The antibody Fv in this run covered a surface of a bacterial peroxiredoxin C-terminal domain-containing protein, made up of a lysine-rich helix and the strands and loops beside it, where hydrophobic side chains lay among charged ones.

Target sequence: MALPKGKTVTLTGIVIPADWNDRQEVIVAALATADEKEYRICMTKKGKELLSALQREVEATGVLDQDEKGRNVITVRRYIVK

Starting Fv: VH: QVQLQESGPGLVKPSETLSLTCTVSGFSLSEQIWHWVRQAPGKGLEWLGVILPNGLKYYNTPFTSRLTISVDTSKNQFSLKLSSVTAADTAVYYCAREEDDDEDHWGQGTLVTVSS VL: EIVLTQSPDFQSVTPKEKVTITCRASQSVIKVLHWYQQKPDQSPKLLIKHASTLESGIPSRFSGSGSGTDFTLTINSLEAEDAATYYCQQEMQLPITFGQGTKLEIK

Predicted structure:
């Protein structure tokens, strides 16, 4: 069951790379949850901080959306690294 | 209250290195996200790069070979070095602190002219 | 890289008129788009974050709208002090990018 867009949610998952630049630096991270969904993380302040948490389990609270390609996107308001 | 002040030489010769320092009061650099942005005279804003609290740095693509951003937490200073400058690097340089819910804080900017 | 294209580049406007500035993104930024105002010889000042949220202290004549790729900044009744250059900025992904700017002048 898909989560409602625009709703504040709390998700737990592993932070993984989602996009890279030509120098192979990670420029977008995603939260990979246990139900095998990926939530791309917007590169706001909290999102940039999560670039330092790759491979870590994180509980993130934020606003859920989808981009025009139908990919899940979260704008993180706060998080806890486990 | 946060205050940011850019400082450095106003004139730099071509092929040399442009060095700027942003002095910060009111907050520790180790806990915040900091950007450098520049603006050539009469032109738009150009993002140069960012440093994250853990020391990770990201540079805009055109600057990856010439730009170095660094932090000295003991002096509460955030620095920029741009090597091999040309006249195209003439600009006002801004440092800025990123905020979650409050207005971002920008320095006043400092003009650097690259000329013989 | 996400390119932001503003329209118009320049606009000469009469006080008290409504002004509309647009920003188009080359790919979706959802609502992670911000508007800055820059007056001559000053640092940029944040007006609107996340497409539509007015920053504290910004007059209510300013508003923003849009999502995805098409965004609008509106000044409902232009004041003389609103003569400035306006930039959109995206934070969906790195690198951070700005629009080329829209300069407003008073007739």
């Amino acid at each position: 069951m898909a989560l409602p867009k625009g709703k504040t949610v709390t998700l737990t998952g592993i932070v993984i790379p989602a996009d890279w630049n030509d120098r192979q630096e990670v420029i977008v991270a995603a939260l990979a949850t246990a139900d095998e969904k990926e939530y791309r993380i917007c590169m706001t302040k909290k999102g940039k901080e999560l670039l330092s948490a790759l491979q870590r389990e994180v509980e993130a609270t934020g606003v859920l959306d989808q981009d025009e390609k139908g990919r899940n996107v979260i704008t993180v308001r706060r998080y806890i690294v486990k | 209250q946060v205050q940011l002040q850019e400082s450095g030489p106003g004139l730099v010769k071509p092929s040399e290195t442009l060095s700027l320092t942003c002095t910060v009061s009111g907050f520790s650099l180790s806990e915040q996200i900091w950007h450098w942005v520049r603006q050539a005279p009469g032109k738009g804003l150009e993002w140069l790069g960012v440093i994250l609290p853990n020391g990770l740095k990201y540079y805009n693509t055109p600057f990856t070979s010439r730009l170095t951003i660094s932090v000295d937490t003991s002096k509460n200073q955030f620095s920029l070095k741009l090597s091999s400058v040309t006249a195209a690097d003439t600009a006002v340089y801004y440092c800025a602190r990123e905020e979650d819910d409050d207005e971002d804080h920008w320095g006043q900017g400092t003009l650097v002219t690259v000329s013989s | 890289e996400i390119v932001l294209t503003q329209s118009p580049d320049f606009q000469s406007v009469t006080p008290k008129e409504k002004v509309t500035i647009t920003c188009r993104a080359s790919q979706s930024v959802i609502k992670v788009l911000h508007w800055y105002q820059q007056k001559p010889d000053q640092s940029p000042k944040l007006l609107i974050k996340h497409a539509s949220t007015l920053e504290s202290g910004i007059p209510s004549r300013f508003s923003g709208s849009g999502s995805g790729t098409d965004f609008t900044l509106t000044i409902n009744s232009l004041e003389a002090e609103d003569a400035a250059t306006y930039y959109c900025q995206q934070e969906m992904q790195l690198p951070i990018t700005f629009g080329q700017g829209t300069k407003l002048e008073i007739k």

All structures and changes in binding were computed, and none was measured at the bench. Numbering is sequential along each chain. Antibody residues are marked heavy-chain or light-chain, and unmarked residues are the target's.

In the starting model, Lys48 on the helix formed salt bridges with heavy-chain Glu98 in CDR-H3 and light-chain Glu91 in CDR-L3. The CDR-L3 backbone hydrogen-bonded to that of Met43, CDR-L1 lay against Asp65, Asp67 and Val73, and CDR-H2 reached Leu51 and Ser52.

The first trial, heavy-chain E98Y/D100W, ranked far lower than the start. Both CDR-H3 acids had rested against Lys45, the first pairing with Lys48 and the second with Lys46. With aromatics in their place, the Fv could not be positioned reliably, perhaps because of the lost charge, the added bulk or both.

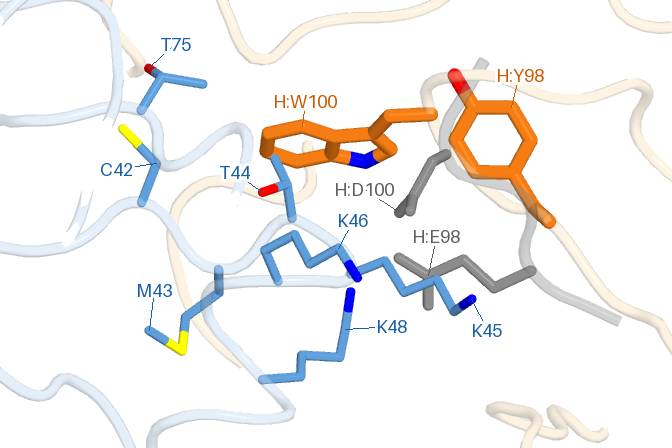
Heavy-chain E98Y/D100W laid onto the earlier pose near Lys45, Lys46 and Lys48, with old side chains gray, new ones orange and target residues blue. These views use one predicted model apiece and draw its polar contacts as dashes; a bond that most other predictions lack is treated as absent in the text.

With heavy-chain E98D and light-chain M92Y, the modelled interface improved. The shorter acid kept its bridge to Lys48 but gave up a hydrogen bond to the Lys45 backbone, which heavy-chain Asp100 took over while releasing Lys46. The tyrosine preserved the methionine's contact with Cys42 and backbone bond to Met43, though it lost Val73. Neither mutation could be credited alone, and both were carried forward.

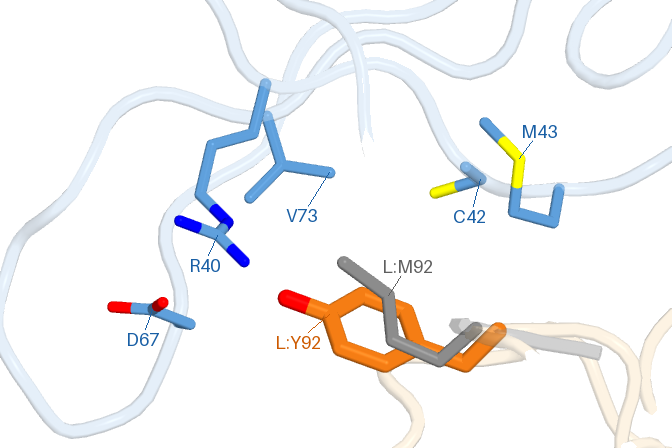
Light-chain M92Y beside Cys42, Met43 and Val73.

Light-chain E91Y ranked far worse than this new best design. The glutamate had both bonded to the Met43 backbone and paired with Lys48, and the variant had no dependable placement. A tyrosine cannot supply that salt bridge and may also have been too large for the site.

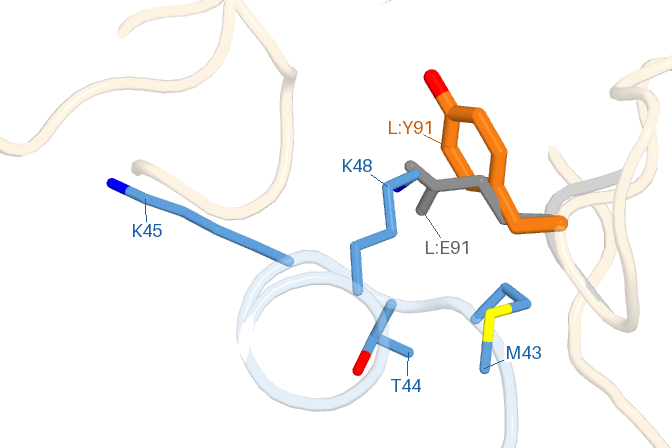
Light-chain E91Y with Met43, Thr44, Lys45 and Lys48.

Light-chain L94G was expected to hurt badly. This CDR-L3 leucine had only grazed Ile27, Met43 and Leu51, yet without it the model found no convincing arrangement. Such light contacts hardly explained the drop, although glycine may have loosened a loop whose backbone had to meet the target's.

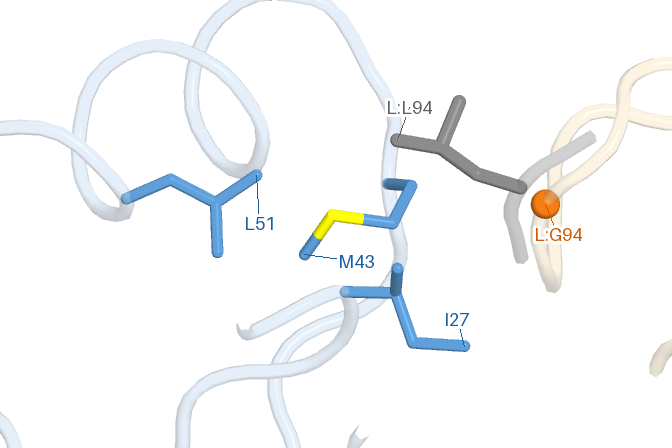
Light-chain L94G laid onto the earlier pose, near Ile27, Met43 and Leu51.

Heavy-chain I33L/D100K left the ranking about where it was and was not kept. In CDR-H1, the leucine added Lys45 and Glu49 to the isoleucine's contact with Lys48. The new lysine held nothing steadily, but heavy-chain Glu99 formed a salt bridge with Lys45, possibly making up for the departed aspartate.

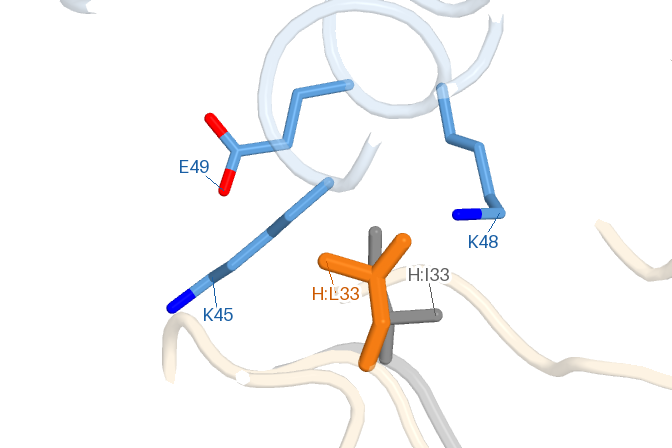
Heavy-chain I33L beside Lys45, Lys48 and Glu49.

Heavy-chain N54D/D98E also ranked about level and was set aside. The CDR-H2 aspartate still hydrogen-bonded to Ser52, and the restored glutamate regained the Lys45 backbone while holding Lys48. Either acid therefore seemed adequate at heavy-chain position 98, which hinted that the earlier gain had come from light-chain Tyr92.

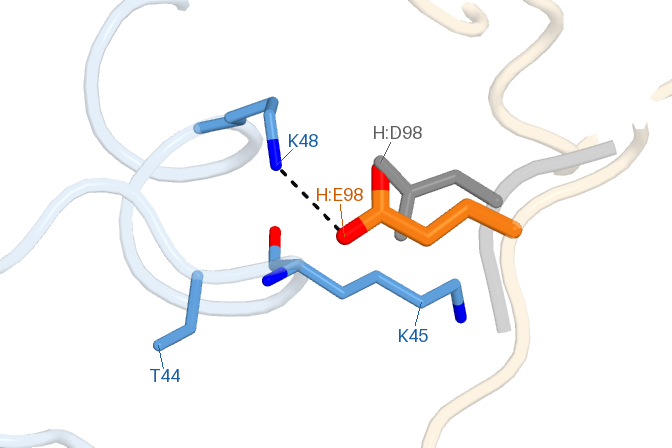
Heavy-chain D98E with Thr44, Lys45 and Lys48.

Heavy-chain Y58I together with light-chain I30V ranked higher. The CDR-H2 isoleucine lost the tyrosine's hydrogen bond to the Val26 backbone and only brushed Ile27 and Leu51, while the CDR-L1 valine stayed on Asp65 and exchanged Asp67 for Val73. Elsewhere, light-chain Glu91 settled against Thr44, light-chain Tyr92 reached Val73, and light-chain Gln93 hydrogen-bonded to Arg40. One or both smaller side chains may have let CDR-L3 seat more closely. This became the best design so far.

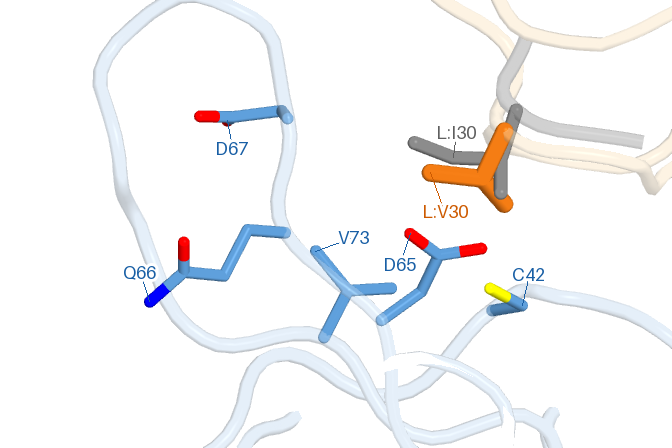
Light-chain I30V near Asp65, Asp67 and Val73.

With light-chain V30H, the modelled interface deteriorated sharply. The histidine kept the valine's partners, added Gln66 and Asp67, and hydrogen-bonded to Asp65 and the Gln66 backbone. However, light-chain Glu91 lost both its packing and its backbone bond with Thr44. The larger residue seemed to gain its local contacts at the expense of CDR-L3.

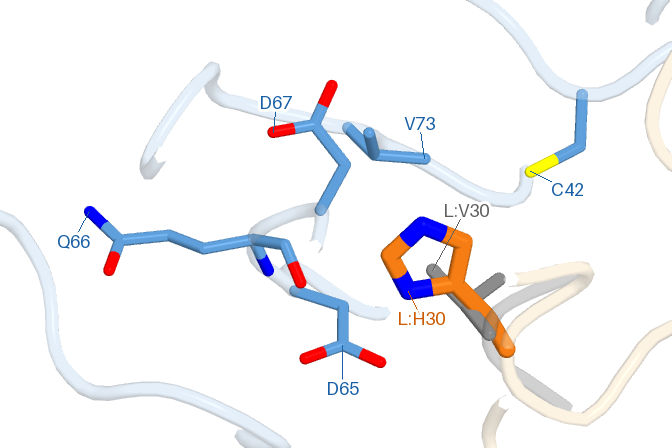
Light-chain V30H among Asp65, Gln66, Asp67 and Val73.

Heavy-chain D100E made no appreciable difference to the ranking, so the aspartate stayed. Its hydrogen bonds to the backbone of Lys45 and Lys46 gave way to simple packing against those residues, suggesting that the exact geometry here mattered little.

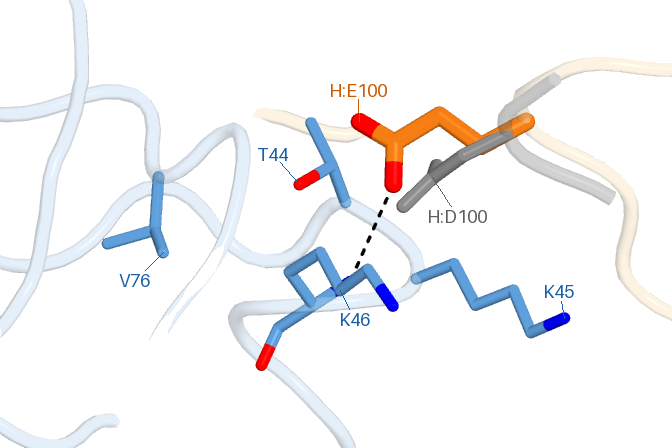
Heavy-chain D100E beside Lys45 and Lys46.

Light-chain L94V ranked lower. In the best design so far the leucine lay against Met43, whereas the valine met Ile27, and light-chain Glu91 again came away from Thr44. Hydrophobic character alone was apparently insufficient without the leucine's reach or shape.

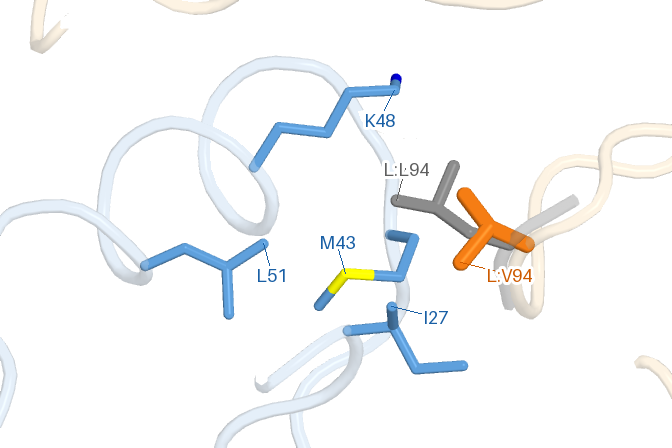
Light-chain L94V near Ile27, Met43 and Leu51.

Light-chain E91A/Q93E was expected to hurt. The alanine retained the backbone bonds to Met43 and Thr44 but could not pair with Lys48. The new glutamate turned a hydrogen bond with Arg40 into a salt bridge, yet also sat close to the like-charged Asp19. Either the lost bridge or that repulsion could have been responsible.

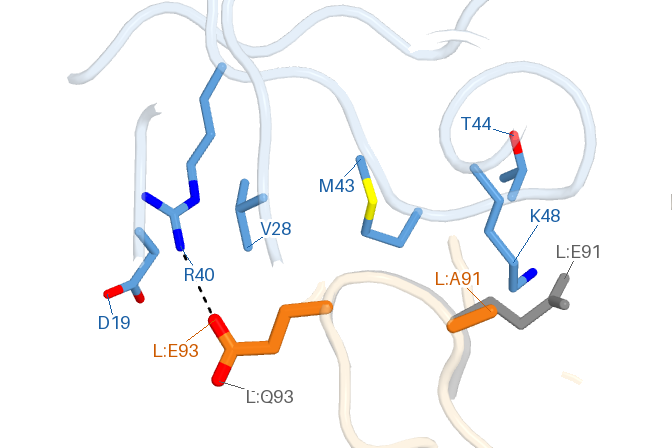
Light-chain E91A/Q93E with Asp19, Arg40, Thr44 and Lys48.

Combining heavy-chain D98W with light-chain E91Y gave a design that ranked far lower. Both acids that had paired with Lys48 were replaced by large rings, and the position of the Fv became uncertain. The light-chain mutation had already done as much alone, so the tryptophan's share could not be judged.

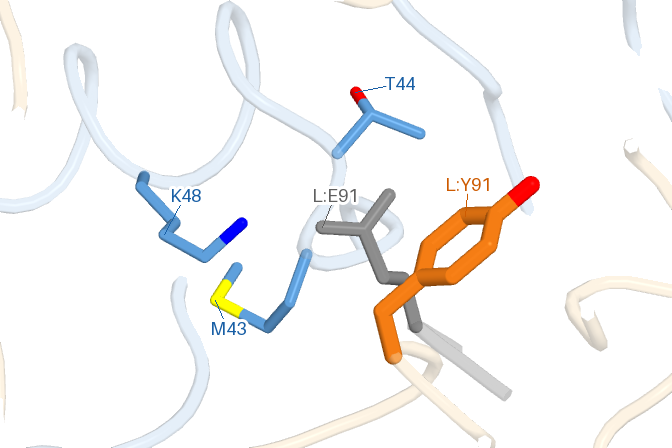
Light-chain E91Y beside Met43, Thr44 and Lys48.

The trial of light-chain Y92L/L94Q ranked far worse. The new leucine held Cys42 and the Met43 backbone but missed Val73, and the glutamine touched Ile27 in place of Met43. Light-chain Glu91 lost Thr44 as well. Reduced hydrophobic packing along CDR-L3 was a plausible cause, though the two mutations could not be separated.

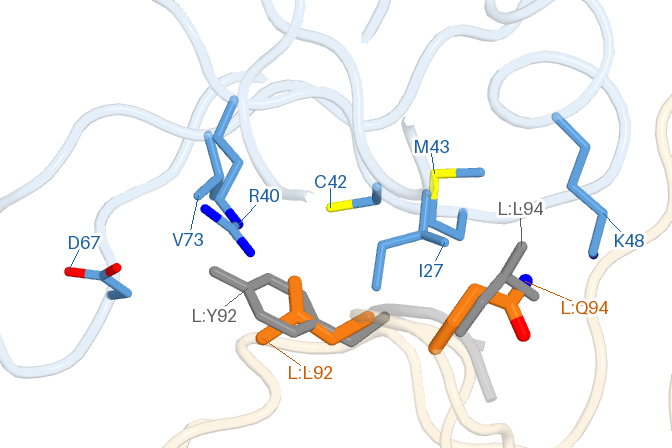
Light-chain Y92L/L94Q with Ile27, Cys42, Met43 and Val73.

The modelled interface deteriorated with heavy-chain I33N/D98T. The isoleucine had leaned on Lys48 and the aspartate had paired with its charge. Their replacements met only Lys45, the threonine faintly. New contacts with Glu49, Leu51 and Arg23 elsewhere apparently did not make up for the loss around Lys48.

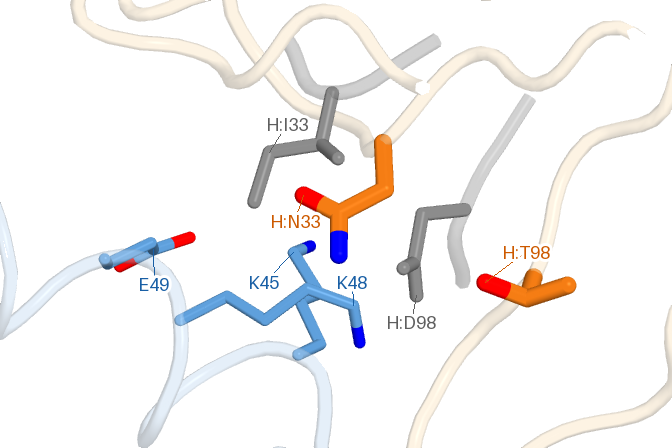
Heavy-chain I33N/D98T near Lys45, Lys48 and Glu49.

Light-chain I96L ranked better and was carried forward. Both isomers only skimmed Lys48 from CDR-L3, and no contact was clearly gained or lost, so the contacts did not explain the improvement.

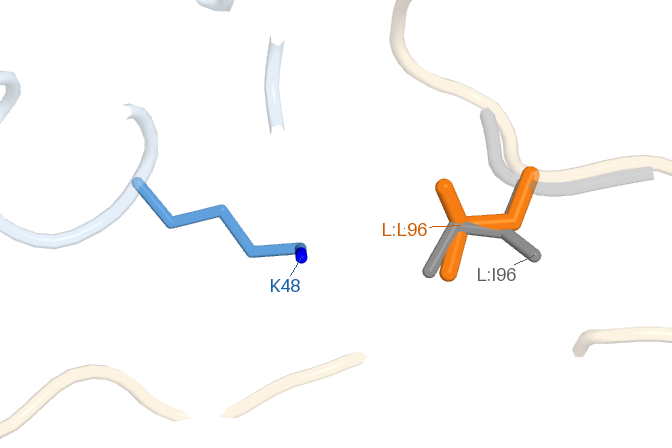
Light-chain I96L beside Lys48.

Heavy-chain D100G with light-chain Y92W was expected to hurt greatly. The glycine gave up the aspartate's bond to the Lys45 backbone, and heavy-chain Gln32 lost its own hydrogen bond to that lysine. The tryptophan added Arg40 to the tyrosine's contacts, but the backbone bond between light-chain Glu91 and Thr44 disappeared.

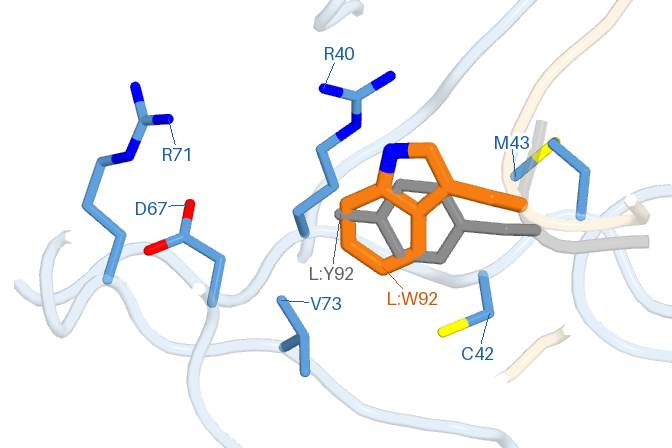
Light-chain Y92W with Arg40, Cys42, Met43 and Val73.

Light-chain Y92W alone also ranked far lower than the best design so far, showing that the glycine was not needed for a large drop. The tryptophan again reached Arg40, while the Thr44 backbone bond was lost and heavy-chain Leu52 left Leu51. The bigger ring probably shifted how the Fv sat.

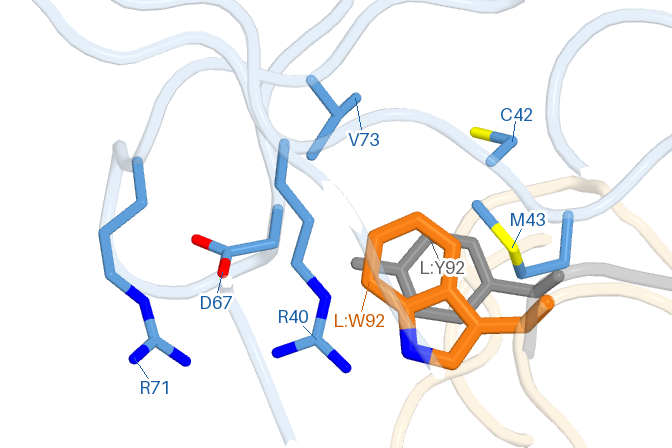
Light-chain Y92W near Arg40, Cys42, Asp67 and Val73.

The best design overall carried heavy-chain Y58I/E98D and light-chain I30V/M92Y/I96L. It ranked far higher than the start, and its interface was predicted with confidence.

Final Fv: VH: QVQLQESGPGLVKPSETLSLTCTVSGFSLSEQIWHWVRQAPGKGLEWLGVILPNGLKIYNTPFTSRLTISVDTSKNQFSLKLSSVTAADTAVYYCARDEDDDEDHWGQGTLVTVSS VL: EIVLTQSPDFQSVTPKEKVTITCRASQSVVKVLHWYQQKPDQSPKLLIKHASTLESGIPSRFSGSGSGTDFTLTINSLEAEDAATYYCQQEYQLPLTFGQGTKLEIK

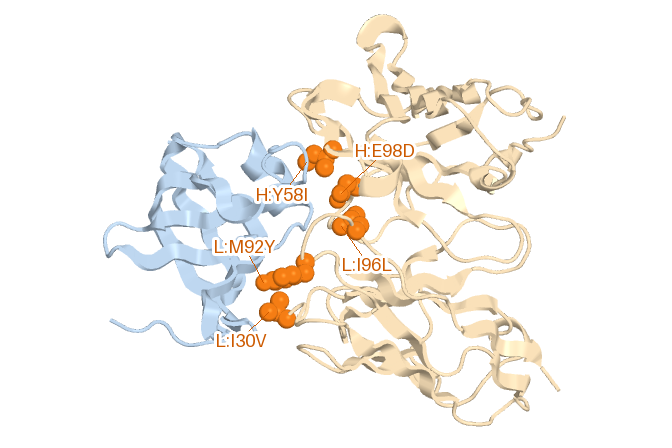
The final complex, with the target pale blue, the Fv pale orange and the side chains that differ from the start as orange spheres.

Taken together, the predictions favored a binder that met Lys48 with two acids, light-chain Glu91 and an aspartate or glutamate at heavy-chain position 98, with an aliphatic residue at heavy-chain position 33 alongside. They also favored a CDR-L3 backbone bonded to Met43 and Thr44, supported by light-chain Tyr92 over Cys42 and Val73 and light-chain Leu94 against Ile27 and Met43. Leucine was preferred at light-chain position 96, and the smaller light-chain Val30 and heavy-chain Ile58 did well as a pair. Heavy-chain position 100 appeared more tolerant, as did heavy-chain position 54 for a conservative change. The changes to avoid, by these predictions, were neutral or aromatic replacements for the acids at Lys48, a shorter or polar residue at light-chain position 94, and histidine at light-chain position 30 or tryptophan at 92, whose extra contacts came with the loss of the backbone bond to Thr44.